Researcher: How does a small binder cover a site where bulky tryptophans sit among charged side chains and exposed loop backbone? The target is a response regulatory domain-containing protein from the Terrabacteria group.

Its sequence: MSPDAAPATVLVFSQRAEVRAAVRTALGRSPAPDVGPLTYVECATGDEVVAAVDRGGIDLCLLDGEAQPTGGMGIARQLKYEIADCPALVVLIARQADRWLAHWSLADGTLAYPVDPLVAADVVAGLLRERLAQRPAVRR

The starting 66-residue minibinder: GRPSIRIVSVERLPDGRAKITFSDGDYVILSKEDARGFLKAREEDREYTERKMEEHYRAMREARRR

Modeller: It has to match both greasy and polar surfaces. Initially, binder V28, L30, F38, M53, H56 and M60 surround target W100 and W104, while binder D34, Y48, T49 and K52 supply polar contacts. Every structure and effect on binding here is computed, from a model's assessment of the interface, rather than measured. Each trial edits the best binder so far, called the reference.

Researcher: Describe V to A at position 28 with K to L at position 52.

Modeller: Decline, as predicted. Binder V28 rests against target W104, and binder K52 forms a salt bridge with target E66 and a hydrogen bond to target G65's backbone. Leucine can make neither bond, a plausible cost, but the variant cannot be placed reliably.

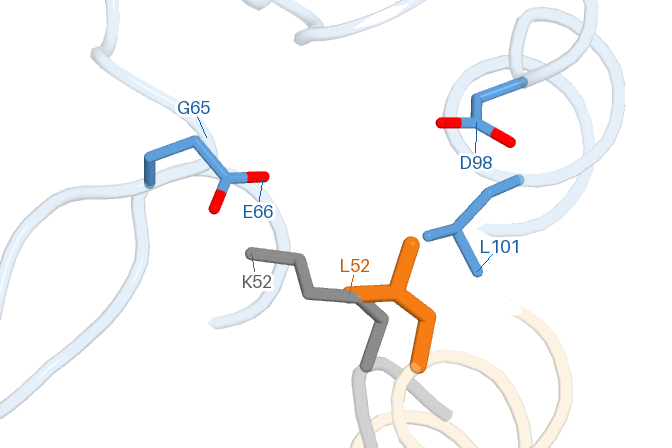
K to L at position 52, with the old side chain gray, the new orange, and target G65, E66, D98 and L101 blue. Each close-up shows one of several predicted models, with close polar atoms joined by dashes; the discussion ignores those that don't recur across predictions.

Researcher: Rate G to A at position 37 with H to M at position 56: positive, negative or null?

Modeller: Negative for predicted affinity. Binder G37 grazes target A97 and W100, while binder H56 nestles among target R77, L101 and W104 and hydrogen-bonds to target S105. Crowding or lost polarity could matter, though the new contacts are uncertain.

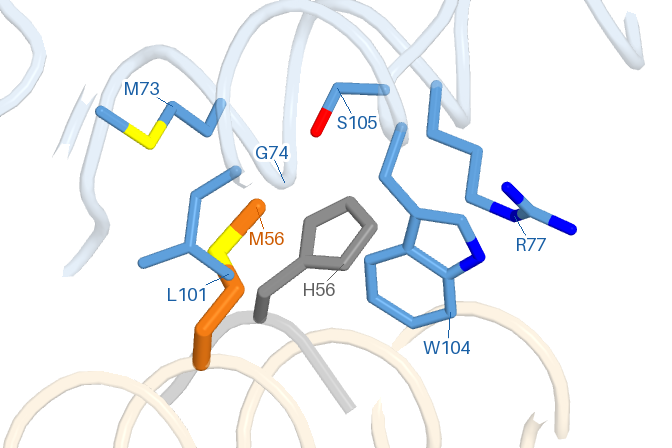
H to M at position 56, beside target R77, L101, W104 and S105.

Researcher: True or false: D to E at position 34 with A to G at position 63 changes binding very little.

Modeller: False; predicted binding deteriorates sharply, leaving no dependable pose. Binder D34 hydrogen-bonds to target H103, and binder A63 brushes target Q78. A longer acid may misalign that bond, and glycine may loosen the helix.

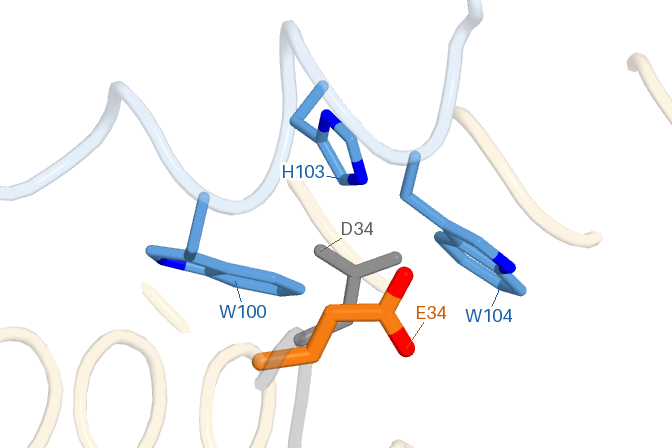
D to E at position 34, beside target W100, H103 and W104.

Researcher: Is L to I at position 30 with E to I at position 33 deleterious, neutral or advantageous?

Modeller: Deleterious, the model predicts. Binder L30 leans on target W104, and binder E33 just reaches target H103. The edits change one side chain's branching and remove the other's charge, but an unresolved pose leaves the cause open.

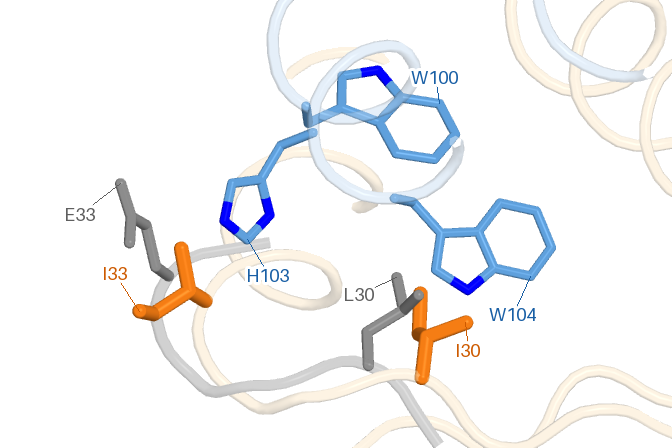
L to I at position 30 and E to I at position 33, near target H103 and W104.

Researcher: Quick check on F to L at position 38 with A to F at position 41: gain, loss or wash?

Modeller: A large predicted loss, with uncertain placement. Binder F38 lies against target W100, and binder A41 against target A97. The pair may remove useful aromatic packing while adding a ring where space is short.

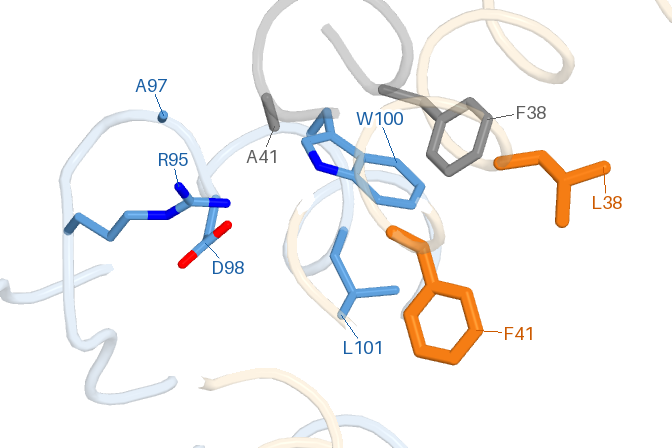
F to L at position 38 and A to F at position 41, overlaid on the reference pose near target A97 and W100.

Researcher: A verdict on G to W at position 37 with A to K at position 41?

Modeller: Decline, predicted to be steep. Both small binder residues face target A97, so larger ones might hold their helix away from the target. No trustworthy pose confirms this.

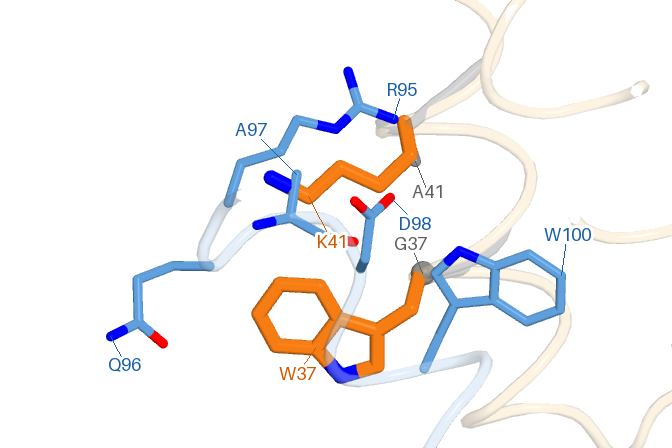
G to W at position 37 and A to K at position 41, overlaid on the reference pose near target A97 and W100.

Researcher: How does E to Q at position 33 with G to H at position 37 rate?

Modeller: Negative, by prediction. The original residues only skim target H103, A97 and W100, and the new arrangement is unclear. Alanine, tryptophan and histidine all accompany losses at binder position 37, suggesting little room, although none is tested alone.

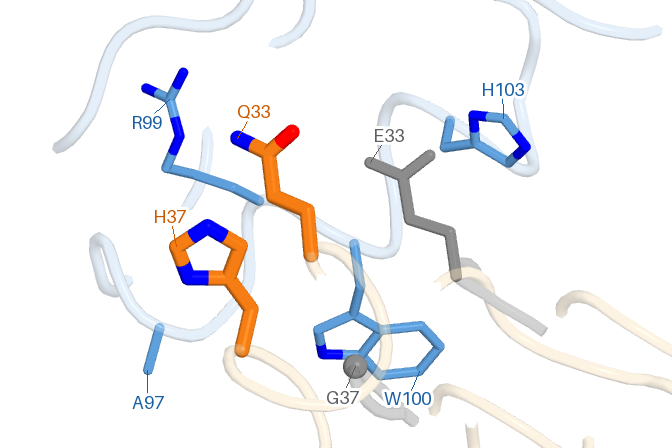
E to Q at position 33 and G to H at position 37, near target A97, W100 and H103.

Researcher: True or false: F to V at position 38 with A to G at position 59 makes little difference.

Modeller: False; modelled binding weakens greatly, with no settled pose. Valine probably cannot cover target W100 as binder F38 does. Binder A59 hardly meets target G74, but glycine could destabilize the binder's helix.

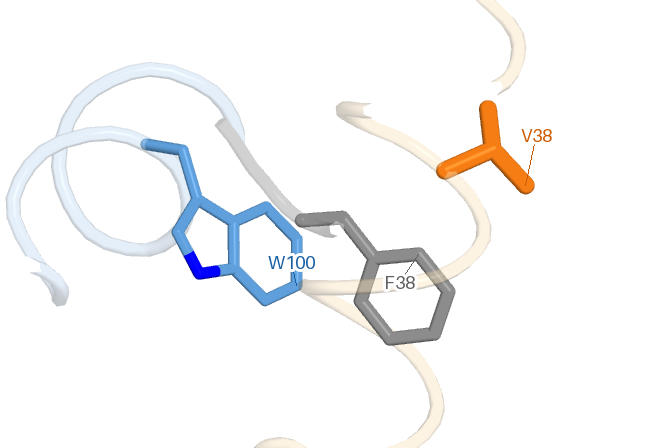
F to V at position 38, overlaid on the reference pose beside target W100.

Researcher: Is M to F at position 53 with H to Q at position 56 deleterious, neutral or advantageous?

Modeller: Strongly advantageous in the prediction, so both edits enter the reference. Binder F53 keeps methionine's contacts with target W100 and W104, perhaps fitting them better with its flat ring. Binder Q56 still meets target L101 and W104, but exchanges target R77 and S105 for packing against target M73 and a hydrogen bond to target G74's backbone. Either edit could drive the gain.

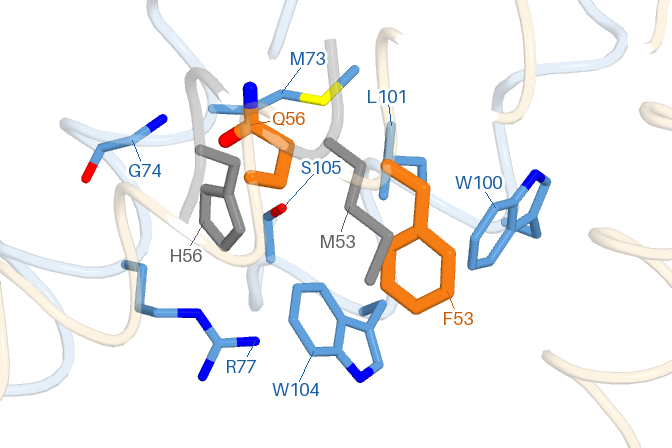
M to F at position 53 and H to Q at position 56, near target M73, G74, W100 and W104.

Researcher: E to I at position 44 with M to I at position 60: gain, loss or wash?

Modeller: A predicted loss. Binder position 44 still grazes target R95 and A97, and position 60 still presses against target R77 and W104. The contacts do not explain this result.

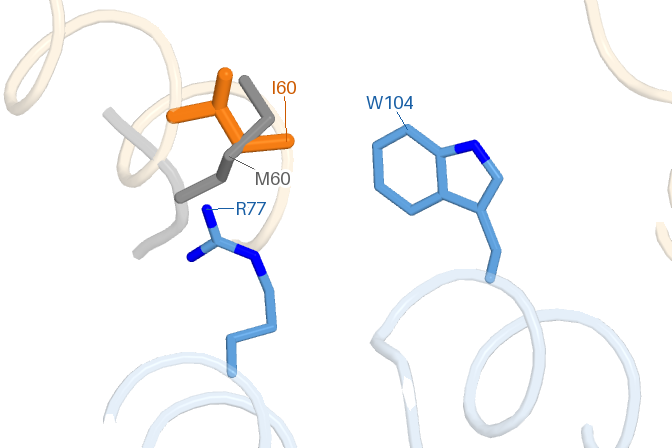
M to I at position 60, beside target R77 and W104.

Researcher: Sum up E to M at position 33 with F to A at position 38.

Modeller: Decline, and a large one in the model. Binder E33 has little contact with target H103 to lose, whereas alanine removes the ring lying against target W100. That suggests a cause, but the variant's placement is unreliable.

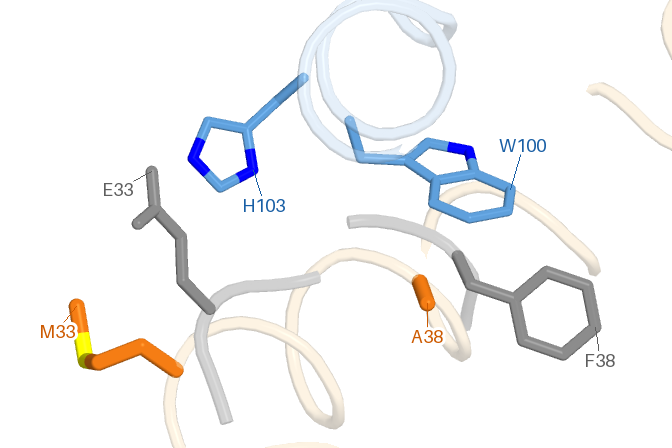
E to M at position 33 and F to A at position 38, overlaid on the reference pose near target W100 and H103.

Researcher: Rate E to Y at position 55 with Y to F at position 57.

Modeller: Positive for predicted affinity, and both are carried forward. Binder E55 has no stable partner, but Y55 lies along target Q68 through G71, hydrogen-bonding to target Q68 and the backbone of target A67, P69 and T70. Binder position 57 only brushes target W104 either way. The pose also shifts: binder E33 gains a hydrogen bond to target H103, while binder L30 leaves both tryptophans. The loop contacts plausibly help, though neither edit is isolated.

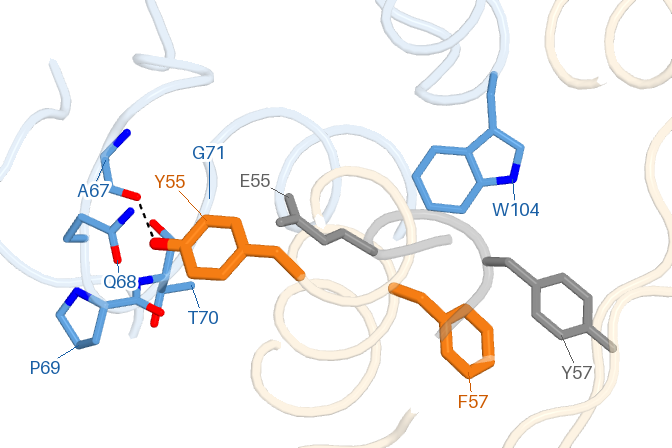
E to Y at position 55 and Y to F at position 57, with target A67 through G71 and W104.

Researcher: True or false: Y to K at position 55 with F to Y at position 57 changes little.

Modeller: False; predicted binding deteriorates. Binder K55 retains only a glancing contact with target P69, position 57 stays marginal, and the shifted pose loses binder E33's bond to target H103. Flexible lysine seems a poor substitute for a ring and hydroxyl along this loop.

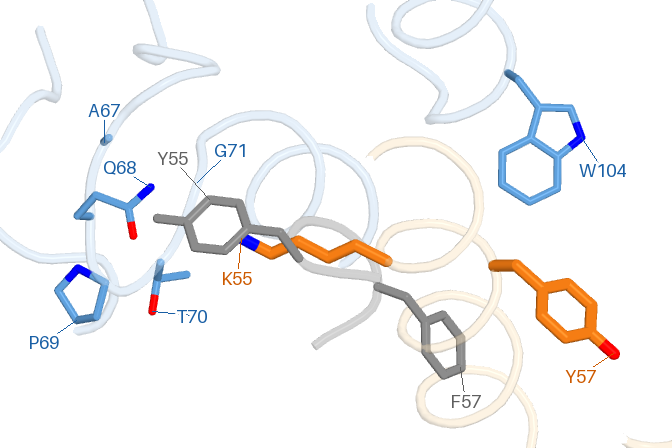
Y to K at position 55 and F to Y at position 57, with target A67 through G71 and W104.

Researcher: Is V to N at position 28 with F to Y at position 53 deleterious, neutral or advantageous?

Modeller: About neutral, as computed, so the reference stays. Binder N28 hydrogen-bonds to target W104, which valine now only grazes. Binder Y53 keeps both target tryptophans but loses target L101. The effects may be small or may cancel.

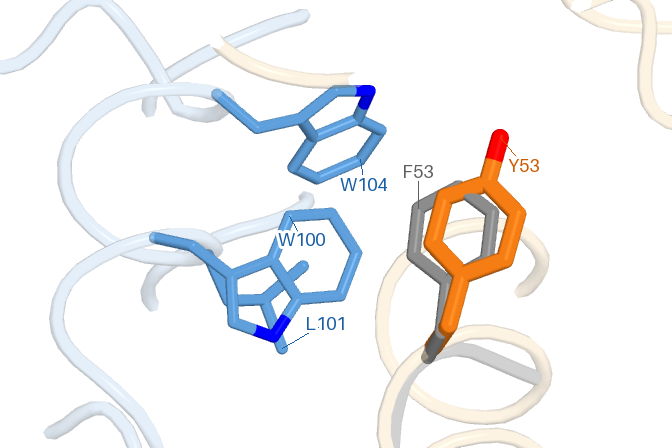
F to Y at position 53, beside target W100, L101 and W104.

Researcher: A to K at position 63 with R to I at position 64: gain, loss or wash?

Modeller: A heavy predicted loss. Binder A63 tucks against target I75 and Q78, whereas lysine merely skims target T70 and Q78. Binder position 64 keeps its contact with target Q78. Lysine may be too long, though losing arginine could also matter.

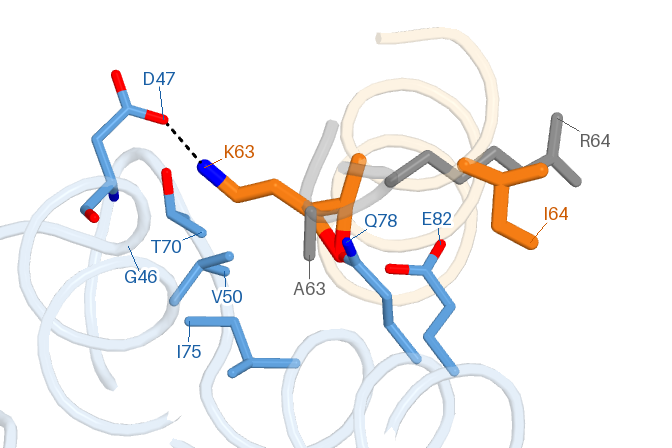
A to K at position 63 and R to I at position 64, near target T70, I75 and Q78.

Researcher: A verdict on A to V at position 59 with E to A at position 62?

Modeller: Decline, predicted to be severe. Binder A59 sits against target T70 and G71, but valine keeps only T70, and binder position 62 loses its faint touch there. Hydrogen bonds from binder Y48 to target D98 and binder Y55 to target A67 also disappear. Branched valine may disturb the helix's seating.

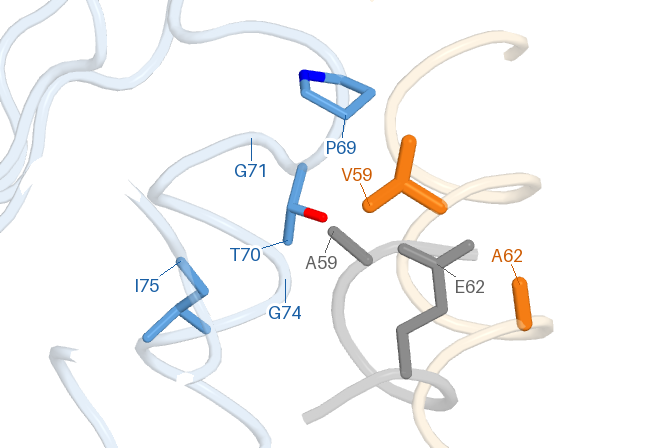
A to V at position 59 and E to A at position 62, near target P69, T70 and G71.

Researcher: Which design comes out best overall?

Modeller: The one carrying binder F53, Y55, Q56 and F57. Its interface is confidently modelled, and its predicted binding is far better than the start's.

Its sequence: GRPSIRIVSVERLPDGRAKITFSDGDYVILSKEDARGFLKAREEDREYTERKFEYQFRAMREARRR

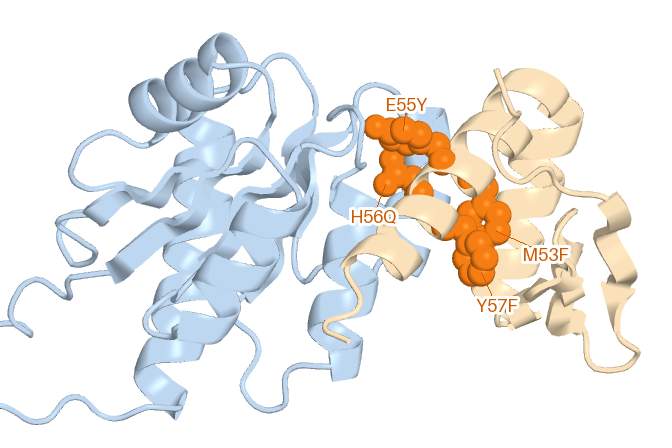
The whole final complex, with the target pale blue, the binder pale orange and side chains differing from the start as orange spheres.

Researcher: What does this target want from a binder?

Modeller: The predictions favor aromatic rings at binder positions 38 and 53, both against target W100 and the latter also against target W104. They favor tyrosine at binder position 55 and glutamine at 56, offering hydrogen bonds to target backbone. Around these, binder M60 supplies packing, E33 and D34 bond to target H103, and binder Y48 bonds to target D98. Positive charges meet acids: binder K52 pairs with target E66 and D98, and binder R65 with target D54 and E82.

Because the edits come in pairs, individual preferences remain inferences. Still, the predictions favor keeping binder positions 37, 41, 59 and 63 small, avoiding glycine at 59 and 63, and preserving the charge at 52 and the ring at 38.